Engineer: The target is an oxo-4-hydroxy-4-carboxy-5-ureidoimidazoline decarboxylase domain-containing protein from Mycobacteriales: MVMHKGIGLERFNSLPRTRAIHALYSCCCSVTWAEKVADGRPYPDRAALLKAAEVELPALSEADRDRLFDSFVRQEFTERTTELLTRLTRERINRLLGPSDGYPEY

The starting antibody Fv, numbered sequentially along each chain, is: VH: EVQLVQSGAEVKKPGASVKVSCKASGYTFTNSVFHWVRQAPGQGLEWIGGIYPDLNLTVYRRKFQGRVTMTADTSTSTVYMELSSLRSEDTAVYYCARNSLDSPRAVWGQGTLVTVSS VL: DVQVTQSPSSLSASVGDRVTITCRSSQSLSSEFLPDLLSWYLHKPGKAPQLLIYEASTRASGVPDRFSGSGSGTDFTLTISSLQPEDFATYYCMQNENMKWTFGQGTKVEIK

Predicted starting complex, target first:
């Protein structure tokens, strides 16, 4: 049986706080960001979660950015870099949630 | 219906530069990342770098830093890779590939042979 | 940087054989919540690389079910359950992390 990851929004909203922070840390390596996004639950839809996640990204520390970008060649910290962080984080949140209802648990 | 069409084969001398194009049809440049990959004769696939065209933001493999430049022209839906200071070991087929942030699956161009010889 | 190592570098096989190729990443790709971003490609000279498997075990559209992927963390396997004539090619695993692509060195599958 192929095991897919993707818990869906309903299960994400229902996770214990510590588990939600852990899931969000997997999407963007910042505890402060993960706490803020987790504490905004419950989200009514995927778009609301993604917007909340995006709003909090500009506050990432230099260390957090370095963990995300350690494979990038040196680049100026700019609005373009923040937009890339937003896109990568959105991609990871979409993978965390999976299809609309998430994959079944095994 | 989603296609990447690359420019034709090139023959260059050592020390010259080559610029390969990759024209995308069937999707927008927003939410796209384009990658460049090459294969030299008898060698494996080697990632060169990538570009987010609507941000003009690039990441290059360290080996190519300083010799490669990737650019995009959103008006013609075309991305470019320029490799300078060519050496004989740069002889390879160069591929572009594209995926969107909504899909982990890449679409590949047909490849462009670049030959570097005296 | 992540290193990705395949084995074997080449193998000889006959039509109908079961073929297994392994791929090892120098860093764990596992996450409790996110899929492993490990792909398998088939490549023939003169053709573009063809995606077979993505996210370690998901078969790409149109790929025959004789191709399967398994594994997690650092160790991944591509299996071809019954080799067909069109399957003689070079196979690559590829890790995707933060826009960066890292290919294994390839496994050439040759006709015996």
């Amino acid at each position: 049986m192929v095991m897919h990851k993707g818990i869906g929004l309903e299960r994400f909203n229902s996770l214990p706080r510590t588990r939600a922070i852990h899931a969000l840390y997997s999407c963007c390596c910042s505890v402060t960001w993960a706490e803020k996004v987790a504490d905004g639950r419950p989200y009514p839809d995927r778009a609301a979660l993604l917007k909340a996640a995006e709003v909090e990204l500009p506050a990432l520390s230099e260390a957090d950015r370095d963990r995300l970008f350690d494979s990038f060649v040196r680049q100026e910290f700019t609005e373009r870099t923040t937009e890339l962080l937003t896109r990568l984080t959105r991609e990871r949140i979409n993978r965390l949630l999976g299809p609309s209802d998430g994959y079944p648990e095994y | 219906e989603v296609q990447l069409v690359q420019s034709g084969a090139e023959v260059k001398k050592p020390g010259a530069s080559v610029k390969v194009s990759c024209k995308a049809s069937g999707y927008t440049f927003t939410n796209s990342v384009f990658h460049w990959v090459r294969q030299a004769p008898g060698q494996g696939l080697e990632w060169i770098g990538g570009i987010y065209p609507d941000l003009n933001l690039t990441v290059y493999r360290r080996k190519f830093q300083g010799r490669v430049t990737m650019t995009a022209d959103t008006s013609t839906s075309t991305v470019y890779m320029e490799l300078s200071s060519l050496r004989s070991e740069d002889t390879a087929v160069y591929y572009c590939a594209r995926n969107s942030l909504d899909s982990p699956r890449a679409v590949w161009g047909q490849g462009t042979l670049v030959t570097v010889s005296s | 940087d992540v290193q990705v190592t395949q084995s074997p570098s080449s193998l000889s096989a006959s039509v109908g054989d079961r073929v297994t190729i392994t791929c090892r990443s120098s860093q764990s790709l596992s996450s409790e919540f996110l899929p492993d971003l490990l792909s398998w490609y088939l490549h023939k000279p003169g053709k573009a690389p063809q995606l077979l498997i993505y996210e370690a075990s998901t078969r790409a559209s149109g790929v025959p079910d004789r191709f399967s992927g398994s594994g997690s963390g650092t160790d991944f396997t591509l299996t071809i359950s019954s080799l067909q004539p069109e399957d003689f090619a070079t196979y690559y695993c590829m890790q995707n992390e933060n826009m960066k692509w890292t290919f294994g060195q390839g496994t050439k599958v040759e006709i015996k």

All structures and binding outcomes here are computed rather than measured.

In the first trial, would light E32->F with light N98->L tighten or loosen the grip on the target?

Analyst: Loosen it, by prediction. Light E32 forms a salt bridge with target R19, while light N98 hydrogen-bonds to target R92 and the L68 backbone. Neither hydrophobic replacement offers those side-chain bonds, and the variant has no reliable pose. The start remains the working design.

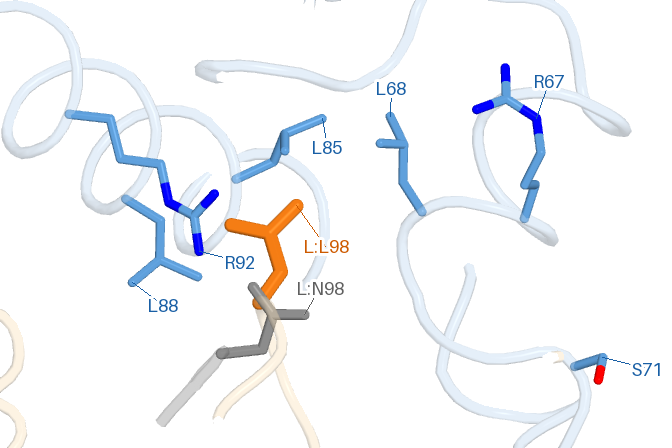
Light N98->L near target L68, L88 and R92, with the old side chain gray, the new one orange and the target's residues blue. In every panel, a dashed line is a polar contact in that particular model; the description keeps to bonds found in a majority of the models.

Engineer: Would you expect heavy N56->Y with light F33->Q to loosen the hold?

Analyst: Yes, the predicted hold loosens. Heavy N56 has a backbone hydrogen bond to target R80, and light F33 rests against target I7, L15, H22, A23 and L96. Polar glutamine may suit that largely nonpolar patch poorly, but the new arrangement is uncertain and either mutation could be responsible.

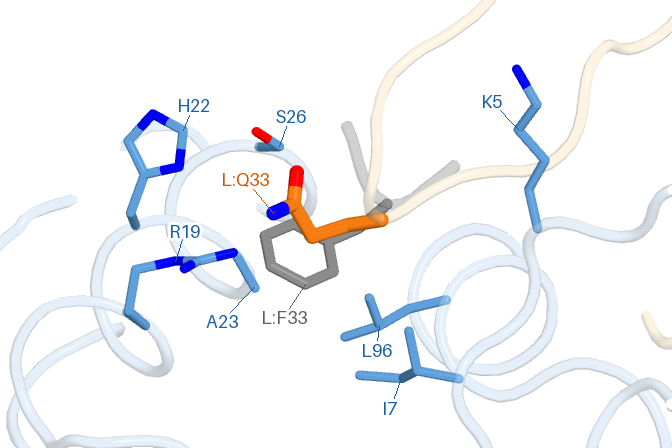
Light F33->Q beside target I7, H22, A23 and L96.

Engineer: Does binding survive light F33->S intact?

Analyst: No, it is predicted to weaken. Serine cannot be placed with confidence, and is probably too small to cover the surface the ring occupies.

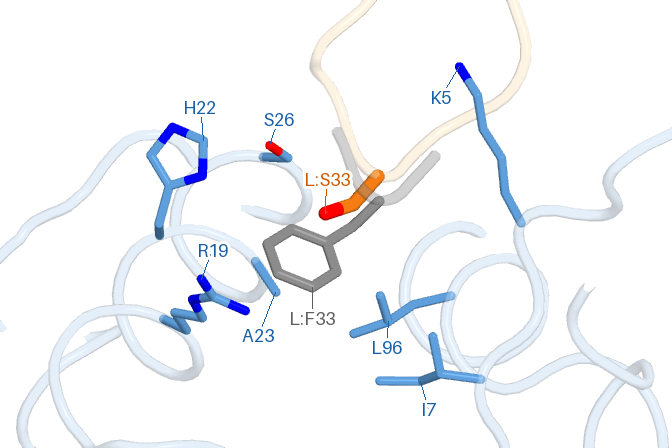
Light F33->S with target I7, H22, A23 and L96.

Engineer: Does light L34->T confer improved recognition?

Analyst: No, modelled recognition worsens. This CDR-L1 leucine lies against target S26, R92, R95 and L96, with a backbone hydrogen bond to K5. Threonine's contacts are unresolved, but a shorter, more polar side chain plausibly fills that space less well.

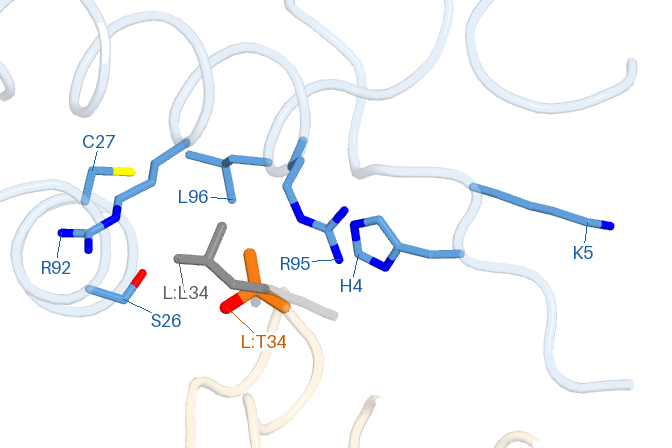
Light L34->T among target S26, R92, R95 and L96.

Engineer: Would light E32->F alone tighten or loosen the grip?

Analyst: Loosen it, the prediction says, with no dependable pose. This mutation is harmful even without the change at light 98, probably because phenylalanine has no charge to pair with target R19.

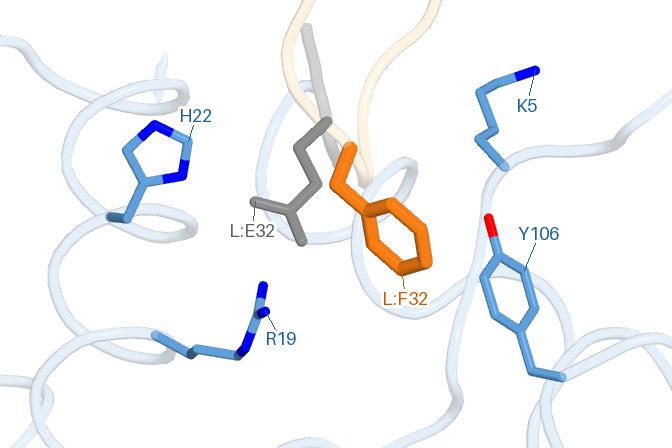
Light E32->F near target R19 and H22.

Engineer: Would you expect heavy Y52->W with heavy D54->I to loosen the hold?

Analyst: Yes, the computed hold loosens. In CDR-H2, Y52 touches target L84 and D54 forms a salt bridge with target R87. The mutations add bulk and remove a charge, and without a settled pose their effects cannot be separated.

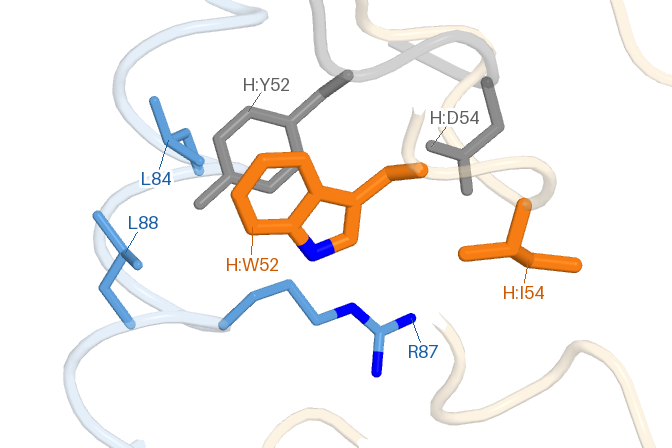
Heavy Y52->W and D54->I beside target L84, R87 and L88.

Engineer: Does binding survive light F33->L intact?

Analyst: No, predicted binding weakens, and the placement is uncertain. Leucine is still hydrophobic, which suggests that the patch around target L15, A23 and L96 also needs the breadth of an aromatic ring.

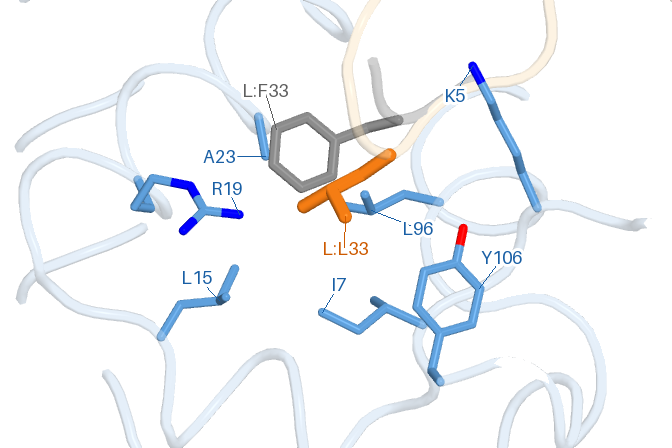
Light F33->L with target I7, L15, A23 and L96.

Engineer: Does light L34->V improve recognition?

Analyst: No, it worsens in the model, which yields no trustworthy pose. Valine is nonpolar but, like threonine, short and branched near the backbone. Leucine's reach toward target R92, R95 and L96 therefore seems to matter.

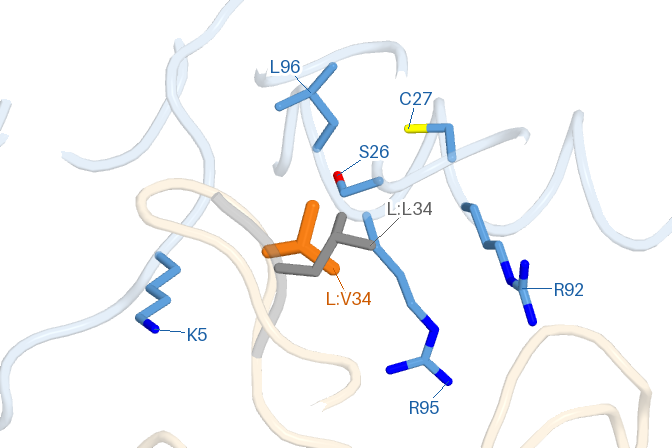
Light L34->V among target S26, R92, R95 and L96.

Engineer: Would light E32->Y tighten or loosen the grip?

Analyst: It is expected to loosen it. Where tyrosine sits is unclear, but its hydroxyl cannot reproduce the salt bridge to target R19. Both aromatic replacements point toward keeping the acid.

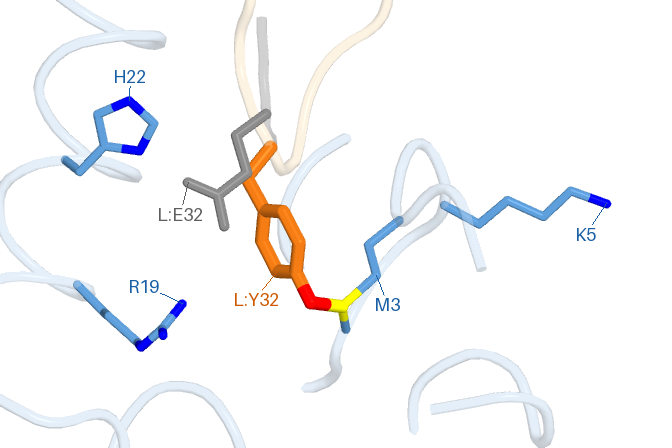
Light E32->Y near target K5, R19 and H22.

Engineer: Would you expect heavy D54->R with light S31->T to loosen the hold?

Analyst: Yes, the modelled hold loosens. Arginine replaces the acidic partner of target R87 and may repel it. Threonine adds a methyl where light S31 makes a backbone hydrogen bond to target K5. No clear pose emerges to show which matters.

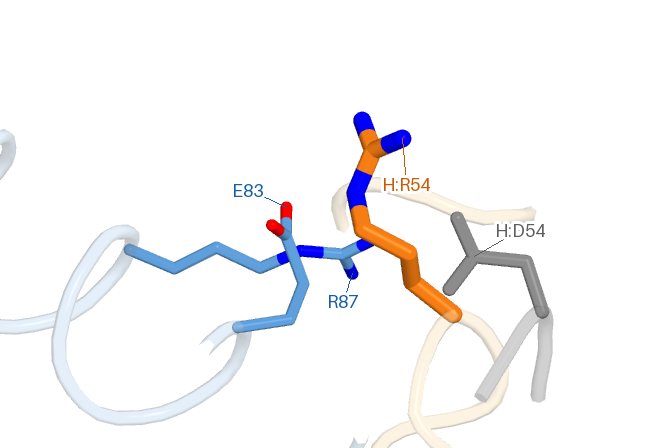
Heavy D54->R, laid onto the earlier design's pose, beside target E83 and R87.

Engineer: Does binding survive light F33->W intact?

Analyst: Yes, and predicted binding improves greatly. Tryptophan keeps target L15, H22, A23 and L96, gives up I7, reaches R19 and S26, and hydrogen-bonds to H22. Its larger ring probably fills the patch better. Elsewhere, heavy Y52 gains a hydrogen bond to target E91 and heavy L101 a backbone one to target N94, while light L34 loses its bond to target K5. This becomes the working design.

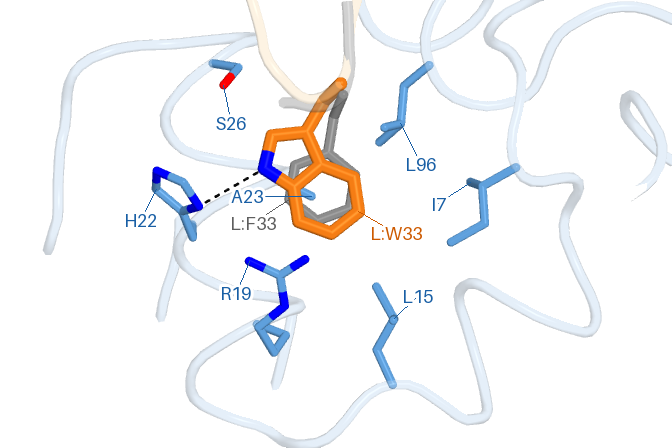
Light F33->W among target L15, R19, H22, A23, S26 and L96.

Engineer: Does heavy L101->I confer improved recognition?

Analyst: No, predicted recognition is about the same. In CDR-H3, leucine touches target R87 and E91 and has that backbone bond to N94. Isoleucine instead lies against target R90 and E91, apparently an even exchange. The working design keeps leucine.

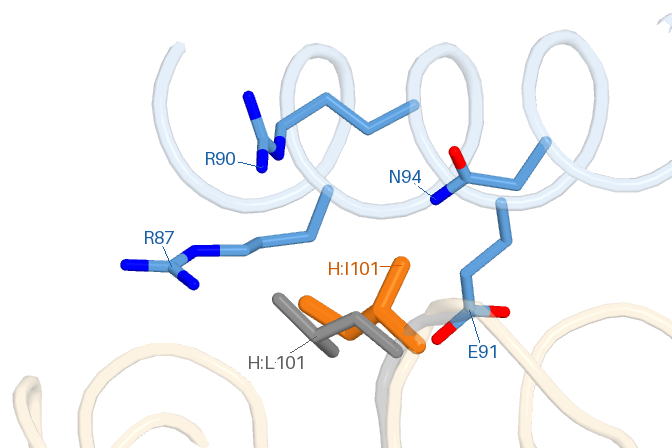
Heavy L101->I beside target R87, R90, E91 and N94.

Engineer: Would light W33->F with light E97->D tighten or loosen the grip?

Analyst: Loosen it, by prediction. Phenylalanine regains target I7 but loses R19, H22 and S26. Light E97 only grazes target F72, and aspartate finds no lasting partner. The pose shifts, and heavy Y52 loses its bond to target E91. The previous comparison of these rings makes the smaller one the likely cause, though light D97 may contribute.

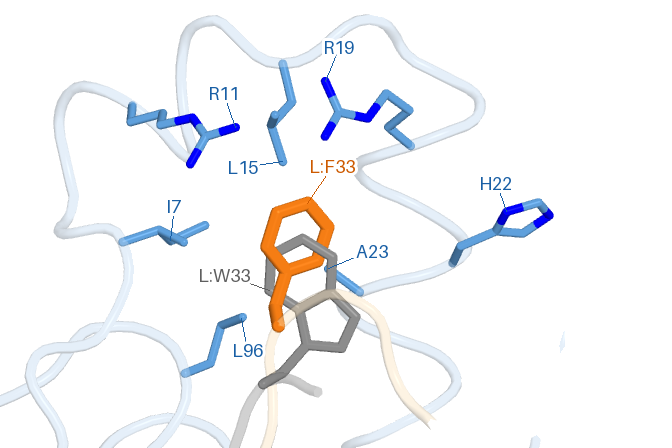
Light W33->F with target I7, L15, H22, A23 and L96.

Engineer: Would you expect heavy Y52->D with light S31->D to loosen the hold?

Analyst: No, the predicted hold tightens. Heavy 52 trades packing against target L84, R87 and E91, and its hydrogen bond to E91, for a salt bridge with R87. Light D31 keeps the backbone bond to target K5 and adds a hydrogen bond to S26. As the binder shifts, heavy D54 loses its bridge to target R87 and light W33 its hydrogen bond to target H22. Both new acids find suitable partners, so either may help, and both enter the working design.

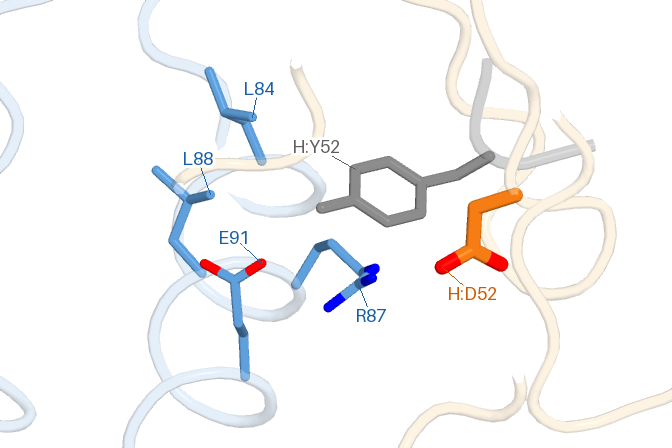
Heavy Y52->D beside target L84, R87 and E91.

Engineer: Does binding survive heavy L101->I with light L37->P intact?

Analyst: Yes, and it is predicted to improve. Heavy I101 keeps the backbone bond to target N94 but drops leucine's contacts with R87 and R90. Light P37 touches target R95, as leucine does. The gains lie elsewhere: light D1 meets target Q75, light S28 makes a backbone hydrogen bond to target R74, and light E97 forms a salt bridge with target R92. Proline may stiffen CDR-L1, but it is not tested alone, and isoleucine's neutral result comes from a different background. Both are carried forward.

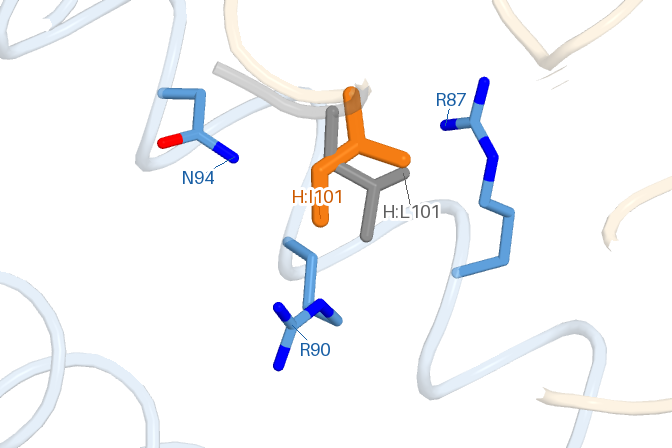
Heavy L101->I near target R87, R90 and N94.

Engineer: Does heavy A106->L with light N98->L improve recognition?

Analyst: No, computed recognition worsens. Neither residue at heavy 106 consistently touches the target. Light N98 rests against target V73 and L88, hydrogen-bonds to R92 and the V73 backbone, and has a backbone bond to E91. Leucine merely lies against target R87 and E91. Losing that polar network is the likely cost, although an indirect effect of heavy L106 remains possible.

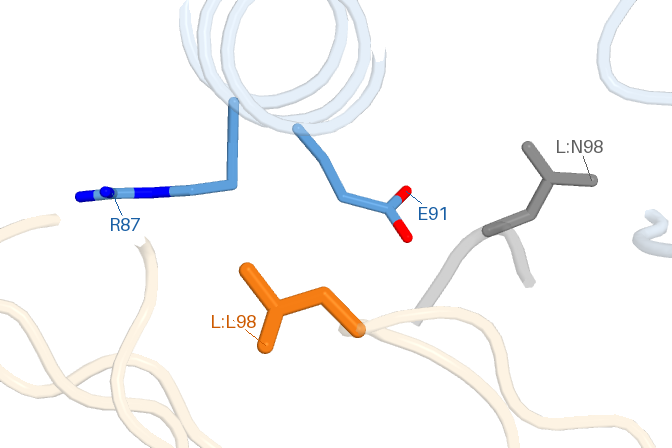
Light N98->L beside target R87 and E91, with the old binder laid onto the new pose.

Engineer: Which design ranks best overall?

Analyst: The one carrying heavy Y52->D and L101->I with light S31->D, F33->W and L37->P. It has a confidently modelled interface and is predicted to bind far better than the start: VH: EVQLVQSGAEVKKPGASVKVSCKASGYTFTNSVFHWVRQAPGQGLEWIGGIDPDLNLTVYRRKFQGRVTMTADTSTSTVYMELSSLRSEDTAVYYCARNSIDSPRAVWGQGTLVTVSS VL: DVQVTQSPSSLSASVGDRVTITCRSSQSLSDEWLPDPLSWYLHKPGKAPQLLIYEASTRASGVPDRFSGSGSGTDFTLTISSLQPEDFATYYCMQNENMKWTFGQGTKVEIK

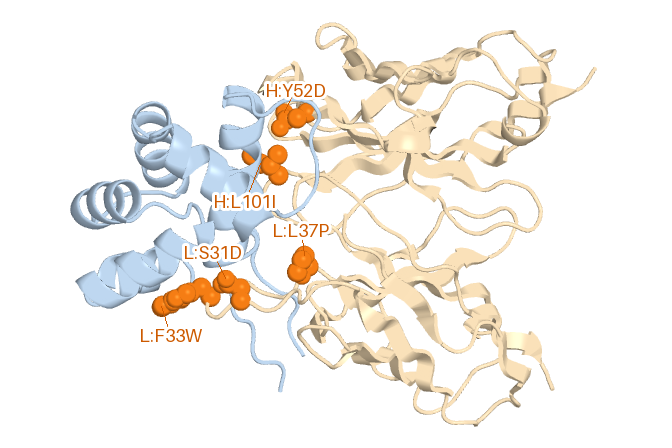
The whole final complex, with the target pale blue, the binder pale orange and side chains that differ from the start as orange spheres.

Engineer: What does this target want from a binder?

Analyst: The predictions most clearly favor tryptophan at light 33 against target L15, H22, A23 and L96, flanked by glutamate at light 32 for target R19 and leucine at light 34 for target R92, R95 and L96. With less certainty, since the mutations come in pairs, they favor an acid in CDR-H2 facing target R87, aspartate at light 31 for target S26, asparagine at light 98 for target V73 and R92, and light P37 together with heavy I101. They argue against smaller side chains at light 33 or 34, aromatics at light 32 and, more tentatively, leucine at light 98 or a positive charge facing target R87.